# Fitting an antibody Fv to a winged helix-turn-helix regulator

The target is a winged helix-turn-helix transcriptional regulator from a Vulcanimicrobiota bacterium: MFGTAGLDSIFSALGDPTRRRMVERLARGPLRISDVAAGFAMSQPAISKHVKILERSGLVRREVVGREHRLRLSPVAMESASSWIERQRGYWTAAFDRLDAYLKPASAKGRRKKWAPTS

The starting binder is an antibody Fv with a heavy and a light variable domain: VH: QVQLVQSGAEVKKPGSSVKVSCKASGGSISYLAVSWVRQAPGQGLEWMGWIYPSSGTTNYAQKFQGRVIITADESSNTAYMELNSLKSEDTAVYYCAKEVIVEDESSGDDGFADVYIWGQGTMVTVSS VL: DIVLTQTPLSLPVSLGDQASISCRSSQSLLLFLFLNSLHWYLQKPGQSPKLLIYKVSNRLSGVPDRFSGSGSGTDFTLKISRVEAEDLGVYFCSQEALQNPWTFGAGTKLELK

Structure prediction before any mutation:
């Protein structure tokens, strides 16, 4: 079962560049902790601490395949954070469209211009 | 700085196999991923798969699943790509690319990134 | 698979010109928390691709500051403020979006008029 820590914990866990890098690596699929932490110049206790923070946030869960322990990204946690961000972008885009329409009502042709790119 | 030296050009018959090597120097093959990418003459780049040499974990592009085997030997600091059941459309330059961590002073945030460095390429020609 | 469409495919320039190359993704590259896994490579004849810009706008160490990258979501641009002879070659955009196979644009050949 993926964690239920909520958005505050998820965003707090992503406030660290090392943990963001670990998440990026895990997006390719499940990996052993040694693969997730590969190439970082840090102690094993420091690596373990980062992994624990990611697990407690619900972004990452540990799974067992045979005798092997792997880390995997949580689809639910990723969707929760992504949805919140996309809602904020949509809200701001709509607000700018309303402002643009208000500022240009006297256009000779009455046309409305899109004010923001989509991503 | 890590450098990658690949094995020499090969001419192969259809139905045969090729195994290309990629030896790292100036750093270890072991950390992060090694990818294989090919480029047919006059065409673009096509990703084939990756390996994490430290664990042996692999992921293959669906197009090559069942035909490609990517391996690594940490003791010789070398990664390998074997492509089986060769066809004329497999004629290409095959590149290995190794993920390395770089420190980027111009970034202003984080200060490092995982990026690929590339070998010189290996021409494999498949002809009857 | 995510398709990257580069325009133009051929870009004739004079030395000293500004050059602009577009890369358009078939779907958004904002896979998680606005992370964009779009990179730019230069391949000179007979050579392997060389990374110039990673994650949209970050210049790799040693890449001249006349190169800049920008964009978000589906639309990305590489600009060269003042083209020099060493900049000639084929430019590829590449997406290494998390959860997707790695794909490359078809290339833009930057060449002298």
């Amino acid at each position: 079962m993926f964690g239920t820590a909520g958005l505050d914990s998820i965003f707090s866990a992503l406030g660290d560049p090392t943990r963001r890098r670990m998440v990026e690596r895990l997006a390719r699929g499940p990996l052993r902790i040694s693969d997730v932490a590969a190439g970082f110049a840090m102690s094993q206790p420091a690596i373990s601490k980062h992994v624990k923070i990611l697990e407690r946030s619900g972004l990452v869960r540990r799974e067992v395949v045979g005798r092997e322990h792997r880390l995997r990204l949580s689809p639910v946690a990723m969707e929760s954070a992504s949805s919140w961000i996309e809602r904020q972008r949509g809200y701001w885009t709509a607000a700018f469209d309303r402002l643009d329409a208000y500022l240009k009502p006297a256009s000779a042709k009455g046309r409305r211009k899109k004010w923001a790119p989509t991503s | 700085q890590v450098q990658l030296v690949q094995s020499g050009a090969e001419v192969k018959k259809p139905g045969s196999s090729v195994k290309v090597s990629c030896k790292a120097s100036g750093g270890s093959i072991s950390y992060l991923a090694v990818s294989w990418v090919r480029q047919a003459p006059g065409q673009g780049l096509e990703w084939m798969g990756w390996i994490y040499p430290s664990s042996g974990t692999t992921n293959y592009a669906q197009k090559f699943q069942g035909r490609v085997i990517i391996t690594a030997d940490e003791s010789s600091n070398t990664a390998y790509m074997e492509l089986n059941s060769l066809k004329s459309e497999d004629t290409a330059v095959y590149y290995c690319a190794k993920e390395v961590i770089v420190e980027d002073e111009s970034s202003g945030d984080d200060g490092f990134a995982d990026v690929y460095i590339w070998g010189q390429g290996t021409m494999v020609t498949v002809s009857s | 698979d995510i398709v990257l469409t580069q325009t133009p495919l051929s870009l004739p320039v004079s030395l000293g010109d500004q050059a602009s190359i577009s890369c358009r993704s078939s779907q958004s590259l904002l896979l998680f928390l606005f992370l964009n896994s779009l990179h730019w490579y230069l391949q000179k004849p007979g050579q392997s691709p060389k990374l110039l810009i990673y994650k949209v706008s970050n210049r790799l160490s040693g890449v001249p500051d006349r190169f800049s990258g920008s964009g978000s979501g589906t639309d990305f641009t590489l600009k060269i403020s003042r083209v020099e002879a060493e900049d000639l070659g084929v430019y590829f955009c590449s997406q290494e979006a998390l959860q997707n196979p790695w794909t490359f644009g078809a290339g833009t050949k930057l060449e002298l008029k």

Binder residues carry the prefix H: or L: for their chain, and target residues have no prefix. Numbering runs sequentially along each chain and follows no antibody scheme.

The site centres on a charged target helix bearing R20, R21, E24, R25 and R28. The heavy chain faces this helix and the following stretch through L31, D35 and A38. The light chain reaches toward hydrophobic residues such as L14, M78 and I85.

All structures and outcomes here are computed predictions, and real binding may differ. Each step makes one or more swaps in the reference, meaning the best design so far, and is judged against it.

## CDR-L1 and CDR-H1

What is the verdict on L:F32L? The prediction is neutral, so the starting design remains the reference. The phenylalanine lies against L14, V23, L59 and M78, while the smaller leucine keeps only M78. The ring's extra reach appears to add little here.

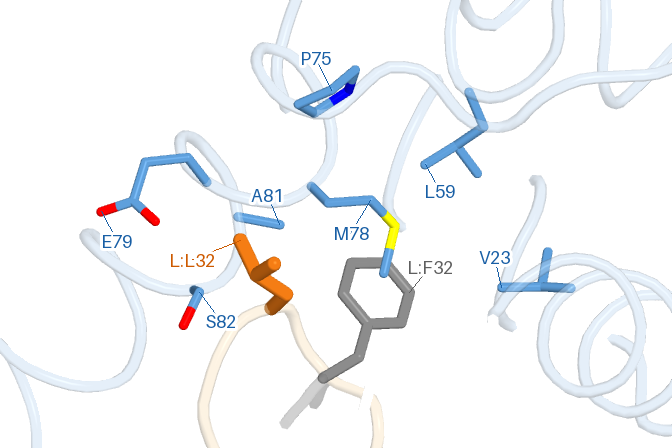
L:F32L is shown with the old side chain in gray, the new one in orange, and target residues including V23, L59 and M78 in blue. Throughout, dashed lines are the polar contacts of just the one model drawn; a bond that most other predictions lack is treated as absent in the text.

Is the H:Y31G variant expected to keep, gain or lose binding? It is expected to gain, and it becomes the reference. The tyrosine in CDR-H1 rests on A38, which glycine only grazes. Less contact does not explain a gain, though glycine's backbone freedom might let the loop settle more comfortably.

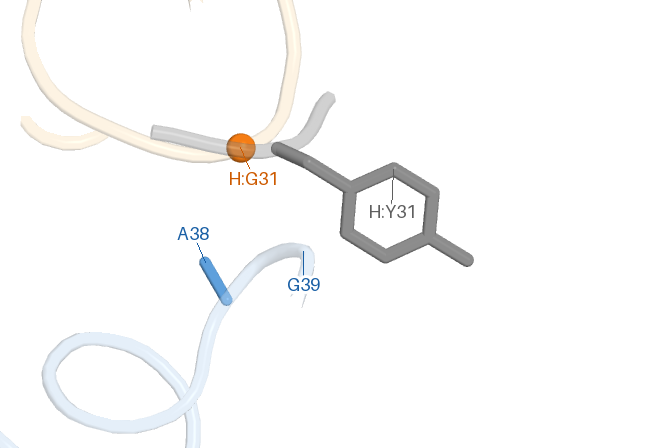
H:Y31G is shown beside target residues A38 and G39.

Could L:L30V boost affinity for the target? No, predicted binding stays level, and the swap is dropped. In the current reference, this CDR-L1 leucine only brushes S82 and E86, and valine makes no lasting contact. There was probably little to lose.

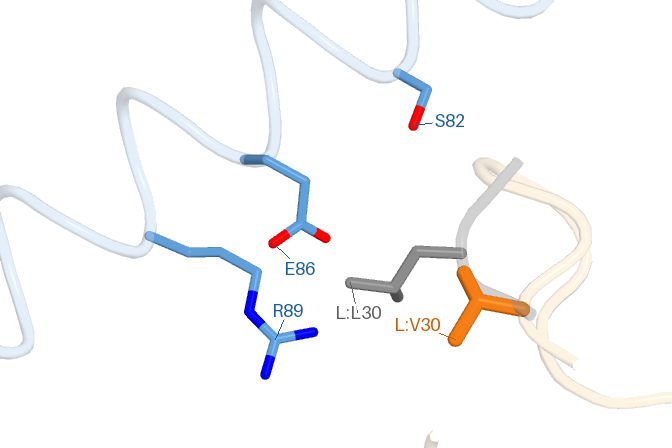
L:L30V is shown with target residues S82, E86 and R89.

## The heavy chain around R20 and R28

How does H:T57R/H:D109G/H:Y116K fare? It is predicted to be detrimental, and the reference stands. In CDR-H2, H:T57 skims P30, D35 and E68, while arginine skims only P30. In CDR-H3, glycine replaces the salt bridge from H:D109 to R20 with a backbone hydrogen bond. Lysine puts a positive charge near R28, where H:Y116 made light contact.

Elsewhere, H:I101 gains packing against F40 and H:D114 against R21, while H:D110 leaves P17. A poorer charge match with the target's arginines is a plausible cause, but this step cannot single out one swap.

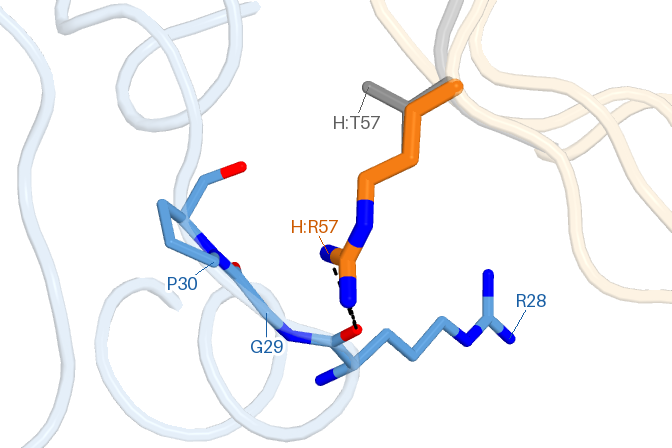
H:T57R is shown near target residues R28, G29 and P30, with the old binder laid onto the new pose.

## The light chain around M78

Should we expect L:F32L, now on top of H:Y31G, to keep, gain or lose binding? It is predicted to keep it, and again the swap is left behind. In this reference the phenylalanine packs only against M78. Leucine touches M78, A81 and S82, and nearby L:F34 picks up V23 and E24. These added contacts bring no clear benefit, suggesting that either hydrophobic side chain will serve.

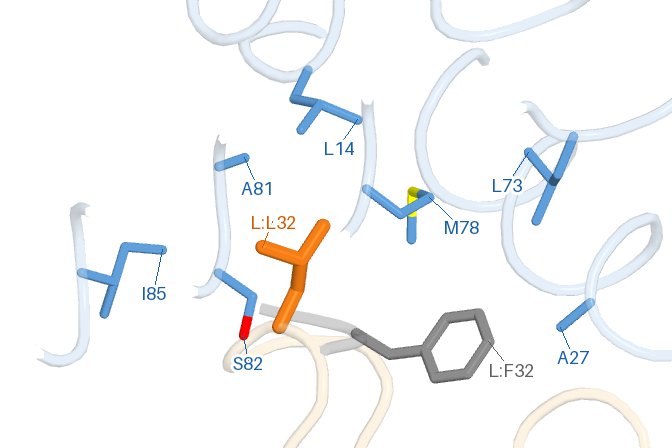
L:F32L is shown among target residues including M78, A81 and S82.

Could L:L33F/L:L98F/L:Q99M strengthen binding? Yes, modelled binding improves, and all three swaps enter the reference. L:L33 had no stable contact, whereas phenylalanine reaches M78. In CDR-L3, L:F98 grazes A27 much as leucine did. L:M99 loses the glutamine's packing against A27 but keeps the hydrogen bond between their backbones, which needs no particular side chain.

On the heavy chain, H:Y116 gains a hydrogen bond to R28. That bond and the added hydrophobic contact may both help, but the credit belongs to the set.

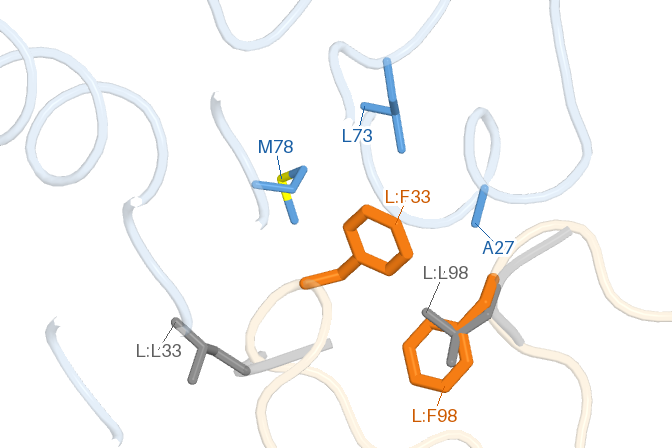
L:L33F and L:L98F are shown with target residues A27, L73 and M78, with the old binder laid onto the new pose.

What is the verdict on L:F32Y? It is computed to be neutral, so phenylalanine stays. By now L:F32 only brushes S82. Tyrosine settles against M78, while L:F33 gains A81 and L:F34 gains V23 and E24. As with leucine, the loop seems able to rearrange its contacts with little net effect.

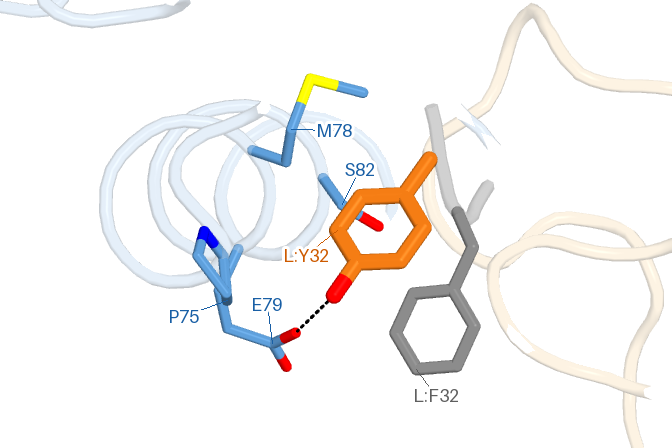
L:F32Y is shown with target residues P75, M78, E79 and S82.

Is L:L31P likely to keep, gain or lose binding? The prediction is that binding holds, and the reference is unchanged. Leucine and proline both make a backbone hydrogen bond to S82, and L:F34 adds a contact with V23. Proline restricts the backbone, but this part of the loop apparently accommodates it.

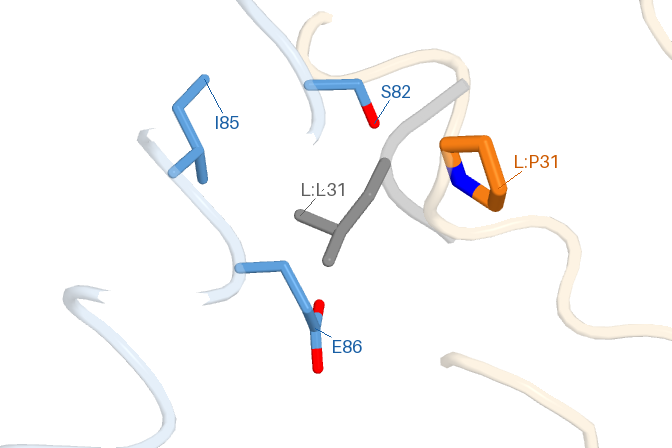
L:L31P is shown beside target residues S82, I85 and E86.

## The charged helix and D35

Could H:Y52E tighten the binder's hold? No, predicted binding falls sharply, and the swap is discarded. The CDR-H2 tyrosine hydrogen-bonds to R28 and lies against L31 and D35. Glutamate keeps the packing but loses the bond and brings a negative charge close to D35. H:S55 also loses its hydrogen bond to D35, although H:S54 gains a backbone bond to R32.

Repulsion and lost hydrogen bonds probably account for the drop. Even on a surface rich in arginine, an acid has to suit its immediate neighbours.

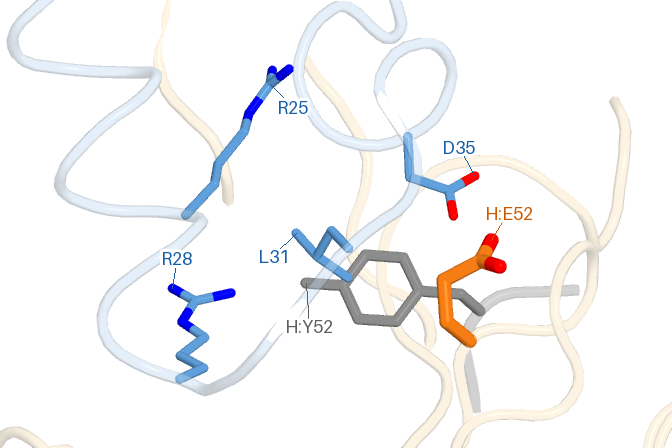
H:Y52E is shown with target residues R25, R28, L31 and D35.

How does H:E99G/H:D114E/L:L31S come out? It is predicted to be strongly detrimental and is not kept. Glycine removes the salt bridge from H:E99 to R28. H:D114 bridges to R21 and R25, whereas the longer glutamate pairs only with R25. L:S31 merely grazes S82, without the earlier backbone bond.

The losses spread: H:Y52 no longer bonds to R28, H:D110 loses its salt bridge to R21, and H:L32 leaves A38. Disrupted charge pairing is a likely explanation, though each swap's share is unknown.

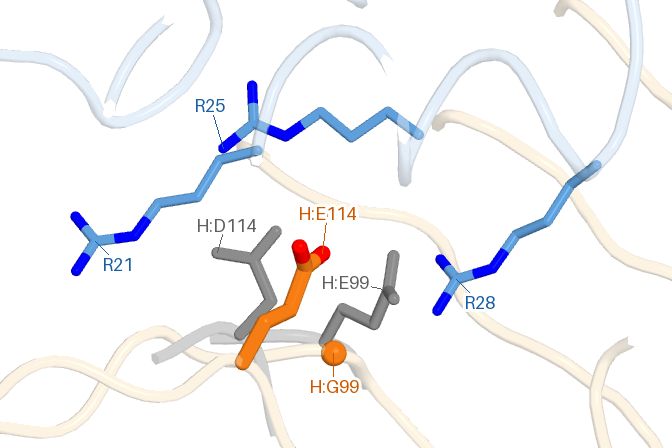
H:D114E and H:E99G are shown with target residues R21, R25 and R28.

Would H:L32F/H:F112R/L:F34L keep, gain or lose binding? It is expected to lose a great deal, so the reference stays. H:F32 retains the leucine's contacts with R25 and A38 and adds G39. H:F112 lightly touched R21, and arginine makes a backbone hydrogen bond there while placing like charges together. At L:34, the change to leucine trades L14 for I85, while L:L30 gains packing against R89 and L:L31 against S82.

Repulsion at R21 or the missing ring at L14 could outweigh the new contacts, but neither is tested alone.

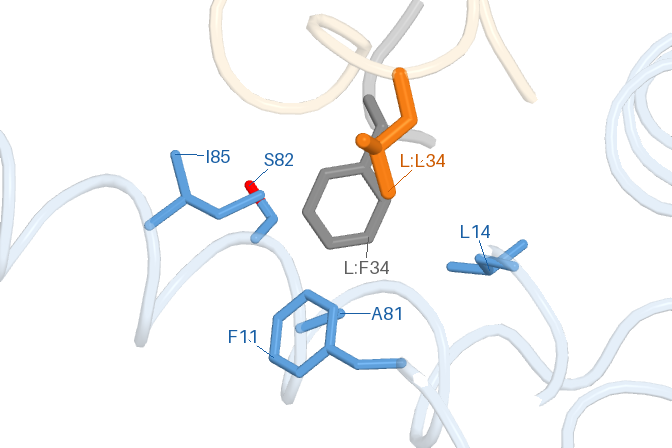
L:F34L is shown among target residues including F11, L14 and I85.

Could H:S55N/H:D109R/H:F112M boost affinity? No, computed binding weakens, and none of these swaps carries forward. Asparagine preserves the serine's packing against R32 and hydrogen bond to D35. Methionine meets F40 in place of the phenylalanine's faint contact with R21. H:R109 rests on P17, giving up the aspartate's salt bridge to R20.

H:D110 switches its salt bridge from R21 to R20, and the positive L:K55 ends up near R21. As in the earlier step that removed H:D109, a poorer charge match is plausible, although the accompanying swaps may contribute.

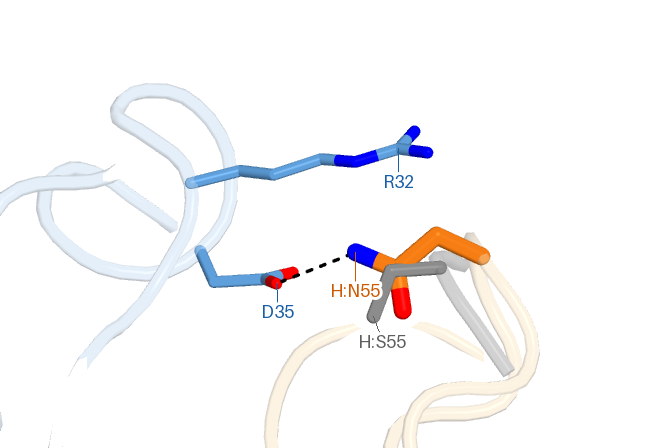
H:S55N is shown beside target residues R32 and D35.

What is the verdict on H:D114H? The predicted loss is large, and aspartate stays. Histidine lies against E24 and R25 but does not replace the salt bridges to R21 and R25. H:D110 also loses its bridge to R21, H:L32 leaves A38 and H:I101 leaves G39. New packing of H:F112 against R21 and L:F34 against V23 does not make up for this.

Because the swap comes alone, it points directly to H:D114. A mostly neutral ring seems a poor substitute for a compact acid beside these arginines.

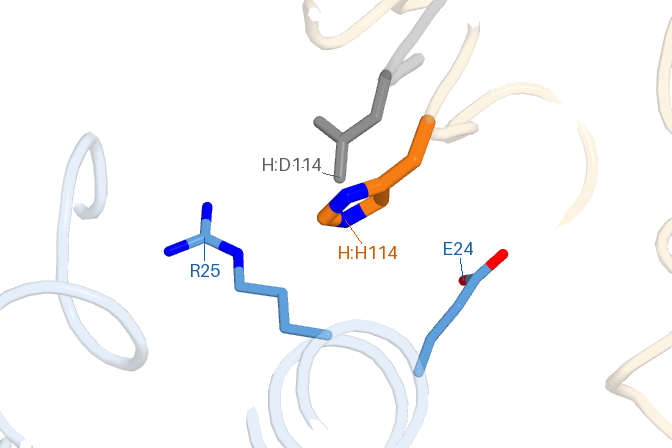
H:D114H is shown with target residues E24 and R25, with the old binder laid onto the new pose.

## Beside L31 and E24

Is H:T57I expected to keep, gain or lose binding? It is expected to gain, and it becomes the reference. Threonine only skims R70, while isoleucine packs against both L31 and R70. Isoleucine shares threonine's branched shape but is larger and nonpolar, which probably suits the target's leucine and the hydrocarbon part of its arginine.

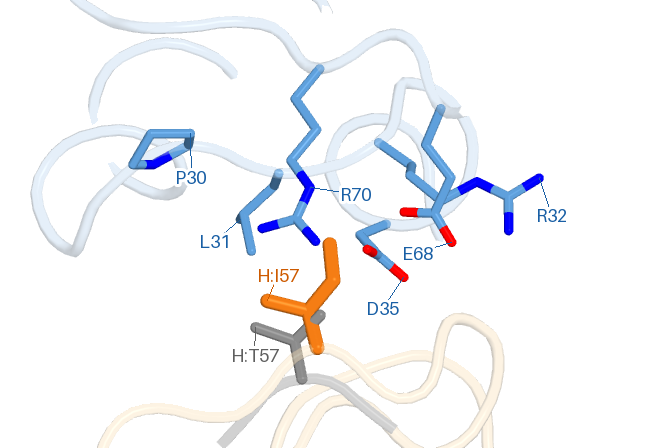
H:T57I is shown among target residues including P30, L31 and R70.

Could L:L35S improve binding? No, it is predicted to stay about level, so leucine is retained. Both side chains lie against E24. Serine adds a hydrogen bond to it, and L:F34 also gains contact there. The new bond may simply repay the cost of pulling polar groups away from water.

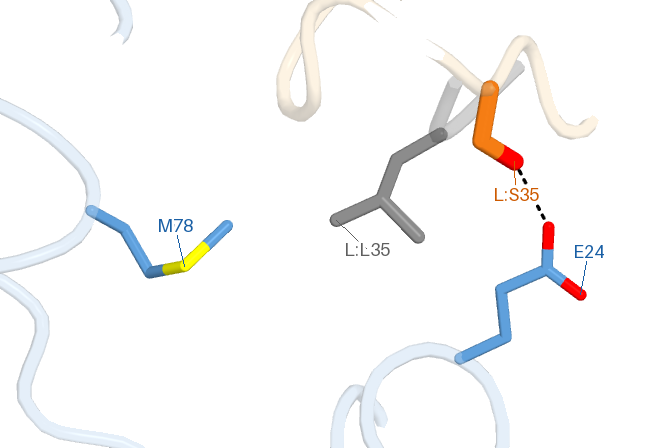
L:L35S is shown with target residues E24 and M78.

## The whole interface

The best design carries H:Y31G/H:T57I/L:L33F/L:L98F/L:Q99M. It is predicted to bind far better than the starting design, with moderate confidence in the modelled interface.

Its sequence is: VH: QVQLVQSGAEVKKPGSSVKVSCKASGGSISGLAVSWVRQAPGQGLEWMGWIYPSSGITNYAQKFQGRVIITADESSNTAYMELNSLKSEDTAVYYCAKEVIVEDESSGDDGFADVYIWGQGTMVTVSS VL: DIVLTQTPLSLPVSLGDQASISCRSSQSLLLFFFLNSLHWYLQKPGQSPKLLIYKVSNRLSGVPDRFSGSGSGTDFTLKISRVEAEDLGVYFCSQEAFMNPWTFGAGTKLELK

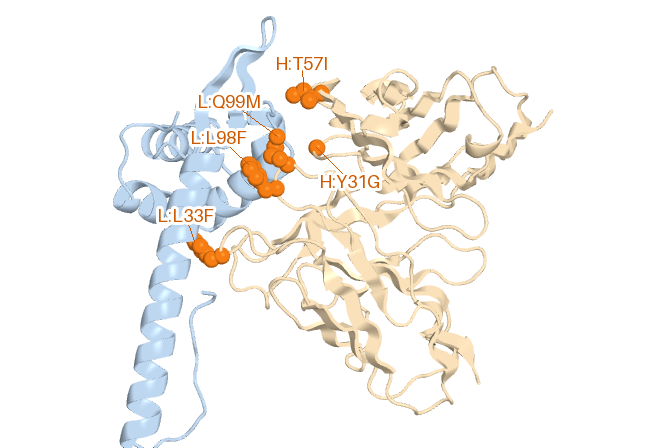
The final complex is shown with the target in pale blue, the binder in pale orange, and side chains that differ from the start as orange spheres.

Along the charged helix, the predictions favor acids facing the arginines. H:D109 pairs with R20, H:D110 with R21, H:D114 with R21 and R25, and H:E99 and L:E96 with R28. The evidence is most direct for aspartate at H:114. The target's acidic E24 takes a basic partner, L:K55.

Around L31 and D35, they favor tyrosine at H:52 for packing and a hydrogen bond to R28, with hydrophobic isoleucine at H:57. H:S55 supplies a hydrogen bond to D35. Near A38, glycine is preferred to tyrosine at H:31, for reasons the contacts leave open.

On the light chain, the favored design covers hydrophobic surface with aromatic rings. In the final model, L:F33 meets F11, L14 and I85, L:F34 meets L14, R20 and V23, and L:F98 meets A27, L73 and P75. L:M99 holds A27 through its backbone. The light-chain swaps are supported only as a group, and the alternatives tried singly at L:30, L:31, L:32 and L:35 make little difference.

The predictions argue against placing an acid at H:52 beside D35 or giving up the acid at H:114. Less directly, the combined steps warn against removing H:E99 or H:D109, or adding positive charge to CDR-H3 where it faces the target's arginines.